The surface that this nanobody covered on its target, a bacterial polymerase beta nucleotidyltransferase domain-containing protein, was made of beta strands and neighbouring helices. The strands offered largely hydrophobic side chains with a polar edge, and the helices carried several positive charges.

Target sequence: MPFGLSETTVRTIHTIFQQHPAIDQVIIYGSRAKGNYKQGSDIDLTLIGDALTHDDLLQIMHEINESSIPYLVDLSIFHDISDPAVREHIQRRGCVFYQKIT

Starting nanobody (VHH): EVQLLESGGGEVQPGGSLRLSCAASGFTVRVYPMSWYRQAPGKQREWVSIIQVLGVTDYAESVKGRFTISRDNAKNTLYLQMSSLRAEDTAVYYCARGREGTSDTENPEDYAYWGQGTLVTVKP

In silico complex, binder last:
């Protein structure tokens, strides 16, 4: 199970992302990317896409919260992250969680 | 089927340059961390360089400033540009792809696929 997530959980989240064409990639980071997660650990995701807006983020978060997945999802837009330590961690230890189909 | 095919090796004088290529098939090179390793005769396989999924690069101290890792996503190909080559750079060079579902890249065991290698010989 990649990142300790079931195929059903991953598919549910991917289906949401597929409805938002401004998303180019989604990167998973934090404990699930490092492999030191606990069973209830949050899913830390950041969205990659030049056209993404704060309204996109809010709508995607709403759709995830309306889904049946049993996890808290921490969602951000990568180009809006200002903390250098967070950006470096994502760049060095992030894994691709979703790639837009082209 | 995942395949990695290295090319571009050959003989070169000290101070010379070579560009190695690693043509990837069965996966998209942009999606995984990709590394170069090398193995000199009688020695263990040694890490040379990595490019992470978001494009951050890193290098072994012995090659910093002389080697540049890059990728061409349209051609699905990884590159190693080598310059200022030295006799100690003589080795078989391998490209390697990281495992799905982890960010671990510190050890050869963290790589799921390897190419067959390309020989670089730096003449004395």
């Amino acid at each position: 199970m990649p990142f300790g997530l079931s195929e059903t959980t991953v598919r549910t989240i991917h289906t949401i992302f597929q409805q938002h064409p401004a998303i180019d990639q989604v990167i998973i980071y934090g404990s699930r990317a490092k492999g030191n997660y606990k069973q209830g650990s949050d899913i830390d995701l950041t969205l990659i896409g030049d056209a993404l807006t704060h309204d996109d983020l809010l709508q995607i978060m709403h759709e995830i919260n309306e889904s049946s997945i049993p996890y808290l999802v921490d969602l951000s837009i990568f180009h809006d992250i200002s903390d250098p330590a967070v950006r470096e961690h994502i760049q060095r230890r992030g894994c691709v969680f979703y790639q837009k189909i082209t | 089927e995942v395949q990695l095919l290295e090319s571009g090796g050959g003989e070169v004088q000290p101070g010379g340059s070579l560009r190695l290529s690693c043509a990837a098939s069965g996966f998209t090179v942009r999606v995984y961390p990709m590394s170069w390793y090398r193995q000199a005769p009688g020695k263990q396989r040694e890490w040379v360089s990595i490019i992470q999924v978001l494009g951050v690069t890193d290098y072994a101290e012995s090659v910093k400033g002389r080697f540049t890792i890059s990728r061409d996503n349209a051609k699905n190909t990884l590159y190693l540009q080598m310059s200022s080559l030295r006799a100690e750079d003589t080795a078989v060079y391998y490209c390697a792809r990281g495992r799905e579902g982890t960010s671990d890249t510190e050890n050869p065991e963290d790589y799921a696929y390897w190419g067959q290698g390309t020989l670089v010989t730096v003449k004395p």

Residues are numbered sequentially along each chain, not by an antibody scheme, and all substitutions were in the binder. Every structure and outcome here was predicted by a structural model, and none was verified by measurement. Each design was made from the best one so far, called the reference, and compared with it.

## Design 1: Asp104Tyr and Thr105Val

The likely effect of Asp104Tyr with Thr105Val, both in CDR3, was much weaker binding. Asp104 had formed a salt bridge with target Arg93, while Thr105 had no lasting contact. The model could not place the variant reliably. Losing the charge pair was a plausible cause, though this design did not separate the substitutions.

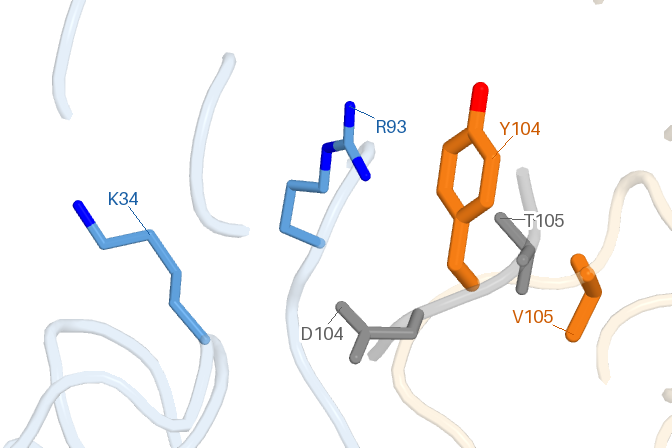
Asp104Tyr and Thr105Val near target Lys34 and Arg93, with old side chains gray, new ones orange and target residues blue. The close-ups each come from a single predicted structure, whose polar contacts are dashed; some don't hold up in repeat predictions, and the text doesn't count them.

## Design 2: Val53Glu and Val56Gln

By the model's reckoning, the Val53Glu and Val56Gln variant was a far weaker binder than the reference. In CDR2, Val53 had rested on target Val96, and Val56 on target Gln91 and Arg92. No dependable pose emerged, perhaps because these longer, polar side chains were costly to bury where compact valines had fitted.

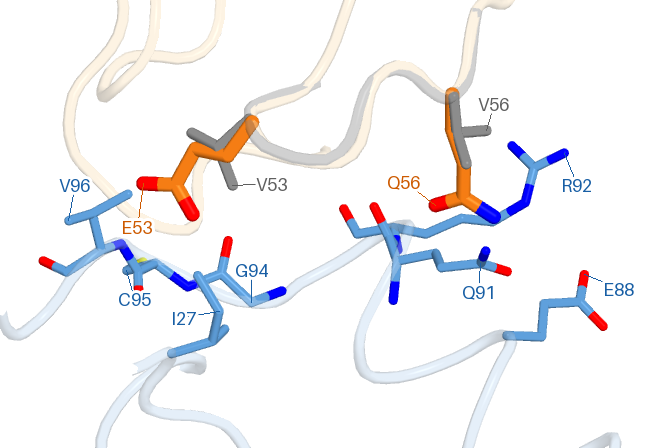
Val53Glu and Val56Gln laid onto the reference pose, near target Gln91, Arg92 and Val96.

## Design 3: Asp104Tyr

Asp104Tyr alone left the binder's predicted hold on the target much looser, with no settled pose. Tyrosine was therefore enough to cause a large loss without Thr105Val, suggesting that the starting design relied on its salt bridge to target Arg93.

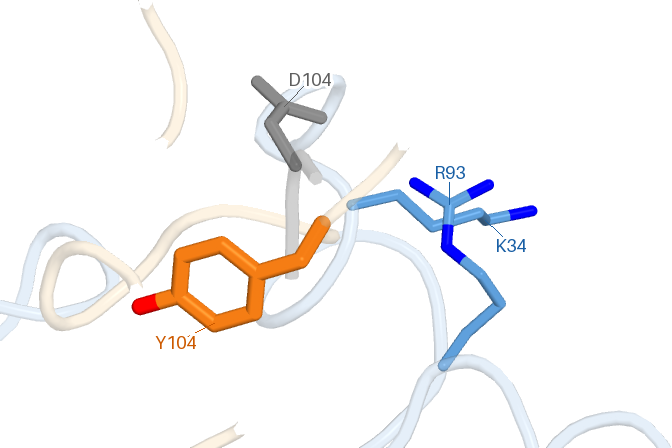
Asp104Tyr laid onto the reference pose, near target Lys34 and Arg93.

## Design 4: Val31Phe and Gly101Phe

When Val31Phe was paired with Gly101Phe, computed binding went down sharply. Val31 in CDR1 had packed against target Val96, and Gly101 in CDR3 had only grazed target Pro2 and Phe3. One or both rings may have crowded the interface, but the pose was too uncertain to show this.

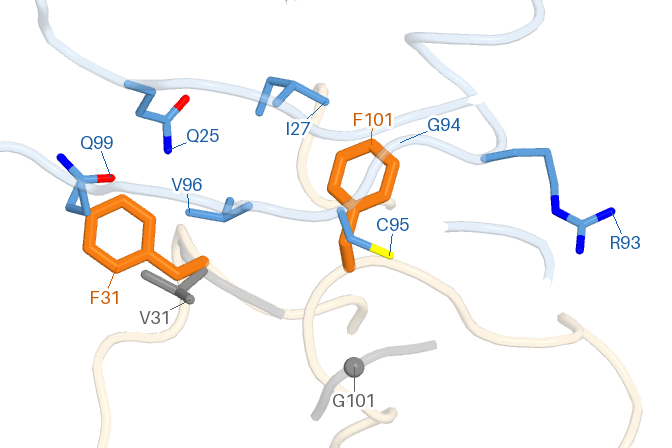
Val31Phe and Gly101Phe laid onto the reference pose, near target Ile27, Cys95 and Val96.

## Design 5: Gln52His and Asp104Tyr

The verdict on Gln52His with Asp104Tyr was improved predicted binding, and this design became the reference. Like the glutamine before it, His52 in CDR2 lay against target Arg92 and hydrogen-bonded to its backbone. Tyr104 gave up the salt bridge and merely brushed target Arg92, Arg93 and Cys95.

Elsewhere, binder Leu54 exchanged target Ile90 for Ile48 and Phe78. Binder Ser103 shifted its packing from target Arg93 to Lys34 and lost a hydrogen bond to target Ala33, though their backbones stayed bonded. Since only His52 distinguished this design from design 3, it evidently made the tyrosine acceptable. Its own contacts did not explain how.

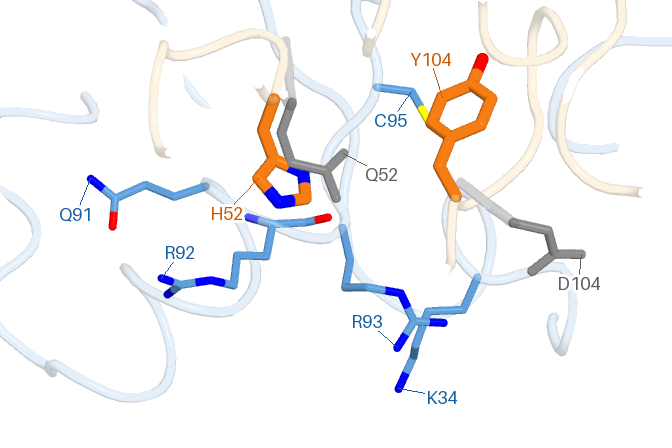
Gln52His and Asp104Tyr near target Lys34, Arg92, Arg93 and Cys95.

## Design 6: Ser103Gly

With Ser103Gly, modelled binding held steady, and the reference kept its serine. Glycine preserved the bond between the CDR3 backbone and that of target Ala33, but lost the packing on target Lys34 and the hydrogen bond to target Arg93. Those contacts apparently brought little net benefit here.

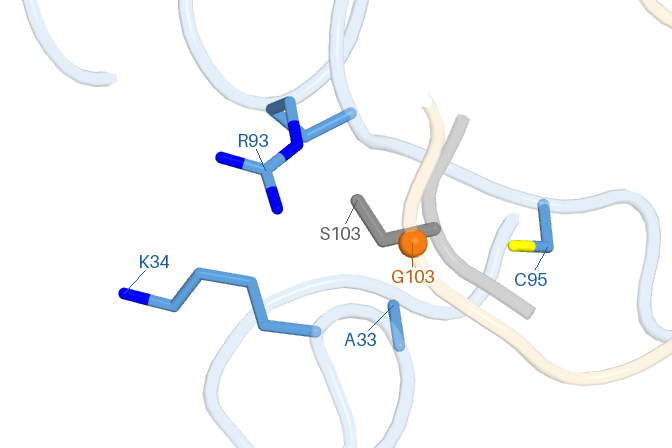
Ser103Gly near target Ala33, Lys34 and Arg93.

## Design 7: Val29Phe and His52Tyr

The expected effect of Val29Phe with His52Tyr was far weaker binding. Val29 in CDR1 had no regular partner on the target, whereas His52 held target Arg92 through packing and a backbone hydrogen bond. The variant's placement was unreliable. Tyrosine may have been too large for that spot, or phenylalanine may have distorted CDR1.

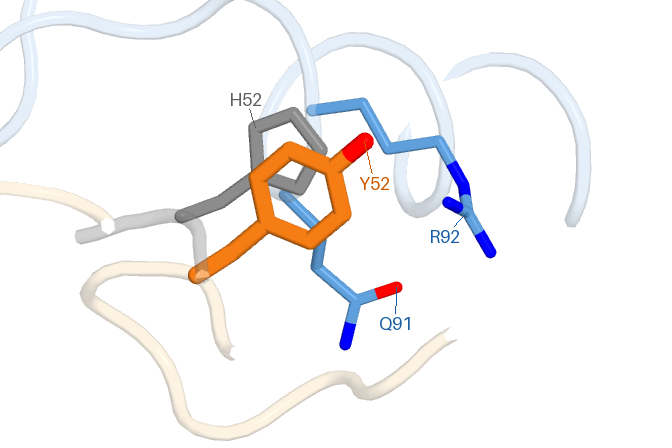
His52Tyr near target Gln91 and Arg92.

## Design 8: Asp58Ser

The model judged the Asp58Ser variant a much weaker binder than the reference and found no convincing pose for it. Asp58 in CDR2 had formed a salt bridge with target Arg92, which a short, neutral serine cannot do. As the only change, it pointed to that charge pair as an anchor.

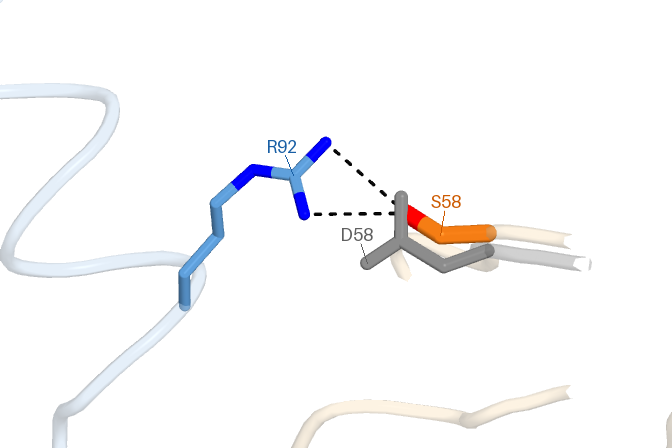
Asp58Ser near target Arg92.

## Design 9: Glu106Asp

Glu106Asp left the computed hold on the target about as it was, and was not kept. Neither acid made a persistent target contact from this CDR3 position, so shortening the side chain while preserving its charge probably disturbed little.

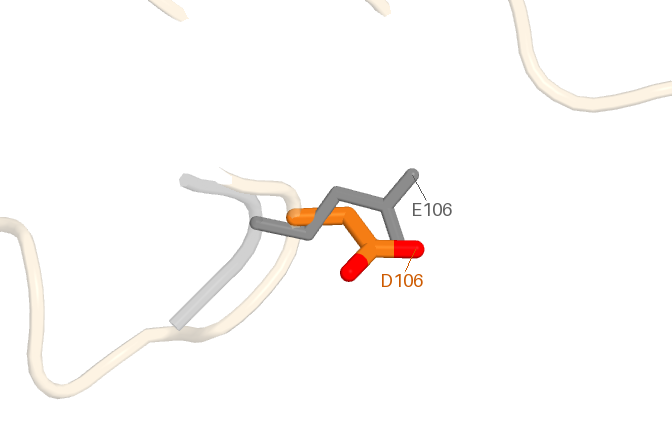
Glu106Asp, with no target residue near enough to be drawn.

## Design 10: Thr28Ser and Thr105Val

With Thr28Ser and Thr105Val together, predicted binding went up, and both were carried into a new reference. Neither position engaged the target steadily before or after. Instead, CDR3 contacts changed around target Arg93: binder Glu106 gained a salt bridge to it, and binder Ser103 and Tyr104 packed against it. Ser103 also lost its hydrogen bond to that arginine and its contact with target Lys34. An indirect effect on loop shape seemed likely, but neither substitution could be credited alone.

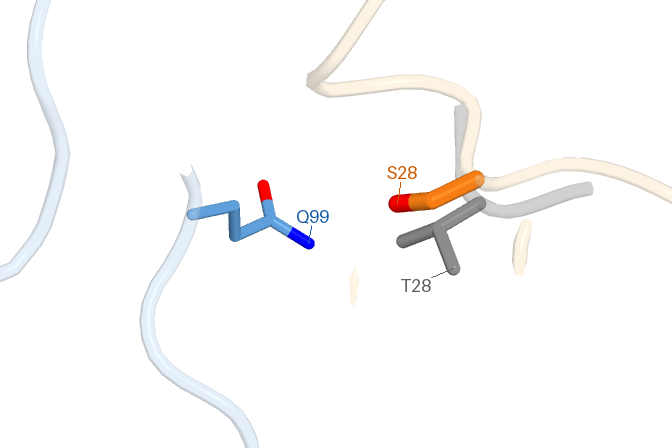
Thr28Ser near target Gln99.

## Design 11: Ser28Ile and Tyr104Ser

The bottom line on Ser28Ile with Tyr104Ser was essentially unaffected modelled binding, so the reference stood. Binder position 28 still had no stable contact. Tyr104 had leaned on target Lys34 and Arg93, which serine scarcely reached, suggesting that the ring's packing was dispensable.

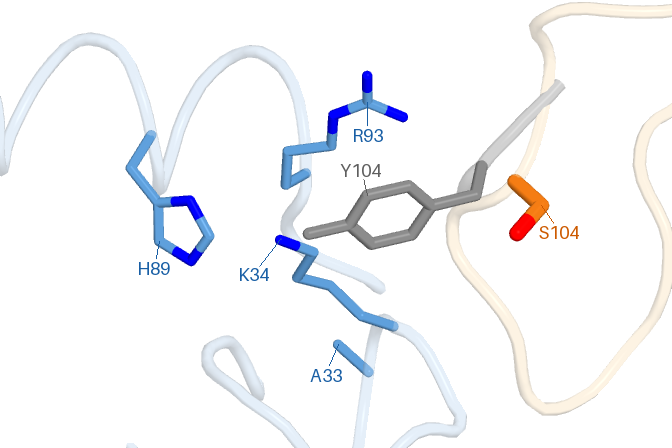
Tyr104Ser near target Ala33, Lys34 and Arg93.

## Design 12: Gly101Arg

With Gly101Arg, predicted binding held level, and the glycine stayed. It had only skimmed target Phe3 and Cys95, while arginine reached the backbone of target Val96 with a hydrogen bond. The cost of ordering a long, charged side chain may have cancelled that gain.

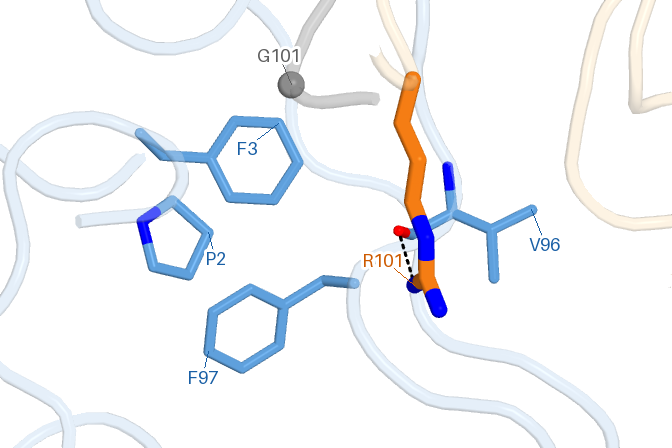
Gly101Arg near target Pro2, Phe3 and Val96.

## Design 13: Glu106Leu

The predicted effect of Glu106Leu was weaker binding. Leucine lost the salt bridge to target Arg93 and found no lasting contact in exchange. The acid, unengaged at the time of design 9, appeared to contribute now that it had a partner.

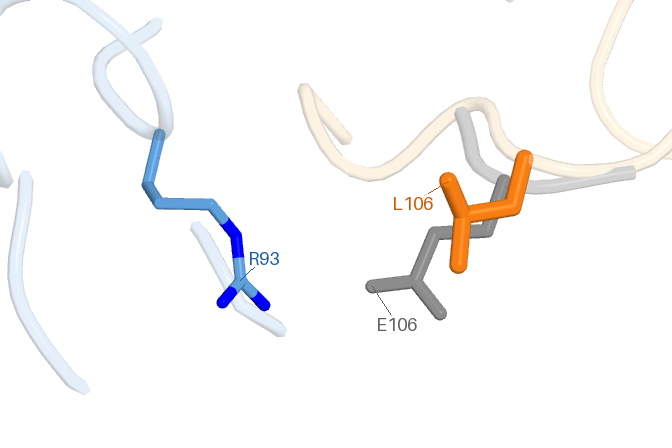
Glu106Leu near target Arg93.

## Design 14: Arg30His and Leu54Phe

By the model's estimate, the Arg30His and Leu54Phe variant bound far more weakly than the reference, and its pose was unresolved. Arg30 in CDR1 had made a salt bridge with target Asp24, packed against target Gln25 and Gln99, and hydrogen-bonded to the latter. Leu54 had nestled among target Ile27, Ile48, Ile90 and Gln91. Histidine is shorter than arginine and mostly neutral, and phenylalanine is bulkier than leucine, so either could have been responsible.

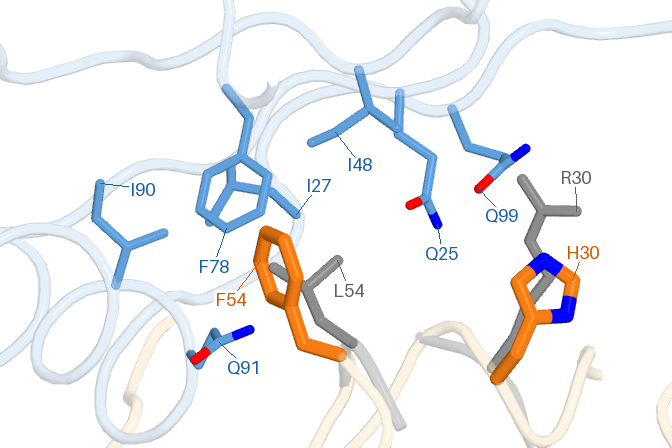
Arg30His and Leu54Phe near target Gln25, Ile27, Ile48, Phe78 and Gln99.

## Design 15: Ser103Gly

Ser103Gly, made on the current reference, left the predicted hold tighter and was carried forward. Here serine had lain against target Arg93 and hydrogen-bonded to the backbone of target Gly94. Glycine replaced those contacts with a backbone-to-backbone bond to target Ala33. In design 6 that bond was already present, whereas now glycine restored it, perhaps through its greater flexibility. This could explain why the same substitution fared differently.

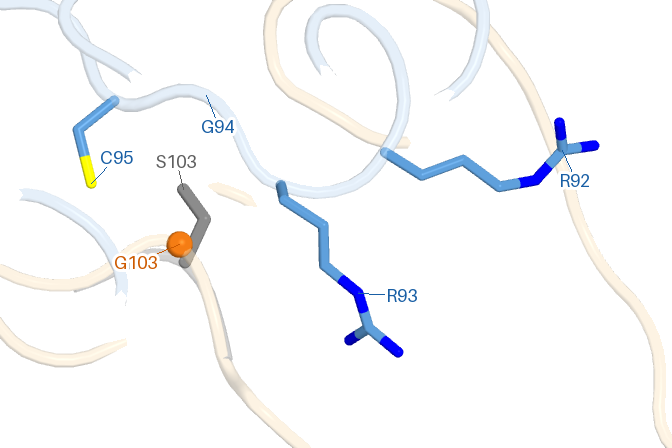
Ser103Gly near target Arg93, Gly94 and Cys95.

## Design 16: Gly101Leu and Thr102Val

Under Gly101Leu and Thr102Val, computed binding fell steeply. Leu101 packed against target Pro2 and Phe3, which glycine had hardly reached. However, Val102 lost threonine's hydrogen bond to the backbone of target Ala33 and only brushed target Cys95. Binder Gly103 and Tyr104 also let go of that alanine. The new hydrophobic contact apparently could not repay the loss of this CDR3 attachment, whichever substitution caused it.

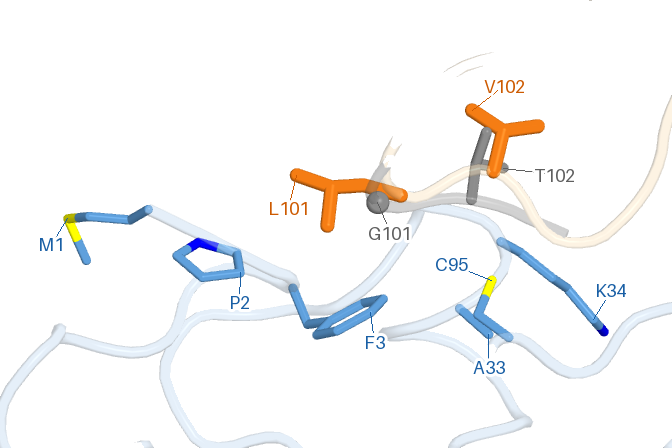
Gly101Leu and Thr102Val near target Pro2, Phe3, Ala33 and Cys95.

## Design 17: Arg30Leu and Gly103Asp

The verdict on Arg30Leu with Gly103Asp was much poorer predicted binding. Leu30 lost the salt bridge to target Asp24 and made only glancing contact with target Gln25 and Val96. Asp103 packed against target Arg93 but lacked glycine's backbone bond to target Ala33. Binder Thr102 and Tyr104 also left that alanine, and binder Glu106 lost its salt bridge. With both loops disturbed, the cause could not be assigned to one substitution.

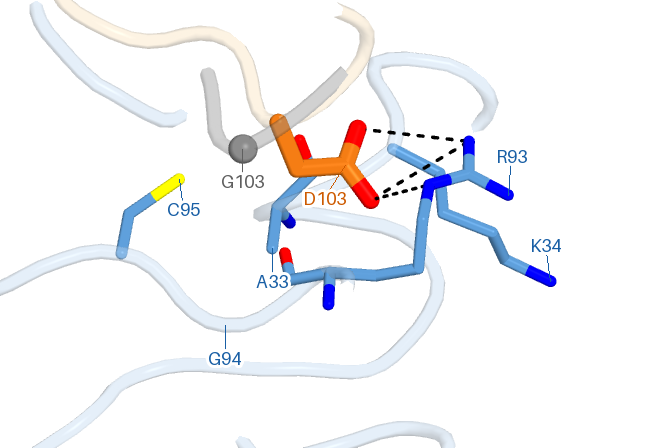
Gly103Asp near target Ala33, Lys34 and Arg93.

## Design 18: Arg30Ala and Leu54Arg

With Arg30Ala and Leu54Arg, modelled binding weakened greatly, and no trustworthy pose was found. Alanine could not replace the salt bridge from Arg30 to target Asp24. Arg54 introduced a charge where leucine had sat among target Ile27, Ile48, Phe78 and Gln91, a mostly hydrophobic patch. Either change could plausibly have unseated the binder.

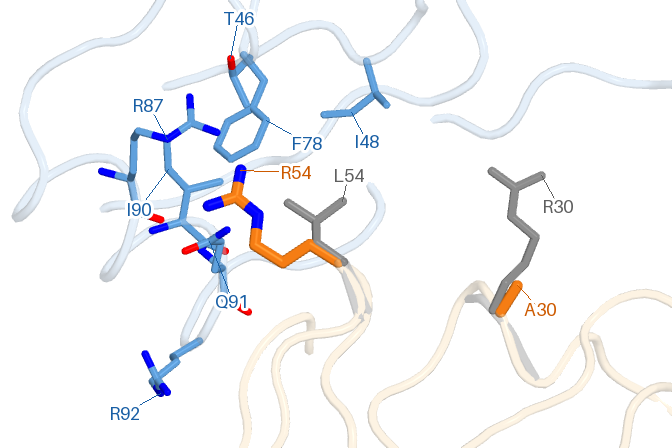
Arg30Ala and Leu54Arg laid onto the reference pose, with target Ile48, Phe78, Ile90 and Gln91.

## The best design

Design 15 was the best overall, with far better predicted binding than the start. It carried Thr28Ser, Gln52His, Ser103Gly, Asp104Tyr and Thr105Val.

Final sequence: EVQLLESGGGEVQPGGSLRLSCAASGFSVRVYPMSWYRQAPGKQREWVSIIHVLGVTDYAESVKGRFTISRDNAKNTLYLQMSSLRAEDTAVYYCARGREGTGYVENPEDYAYWGQGTLVTVKP

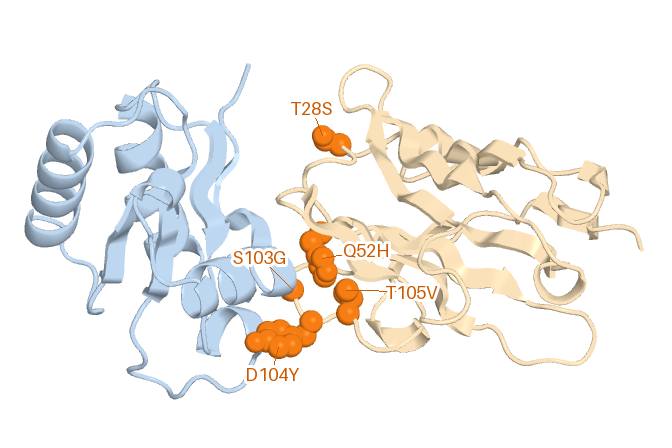
The whole final complex, with the target pale blue, the binder pale orange and the side chains that differ from the start as orange spheres.

## What the target wants from a binder

The predictions favored an aliphatic centre, with binder Val31 and Val53 on target Val96, binder Leu54 among target Ile27, Ile48 and Phe78, and binder Val56 against target Gln91 and Arg92. Around it they favored complementary charges: binder Asp58 for target Arg92, a CDR3 acid (finally Glu106) for target Arg93, and binder Arg30 for target Asp24. Single substitutions supported the acids, while the evidence for Arg30 and the aliphatic residues came only from pairs.

Histidine suited binder position 52, at least alongside Tyr104. CDR3 did best with Thr102 and a flexible Gly103 hydrogen-bonded to the backbone of target Ala33. Binder positions 28 and 104 tolerated change once Glu106 had its salt bridge, and position 101 accepted arginine without benefit.

The predictions argued against removing a salt bridge without compensation, putting charged or aromatic side chains into the aliphatic centre, and adding CDR3 packing at the expense of the hydrogen bonds to target Ala33.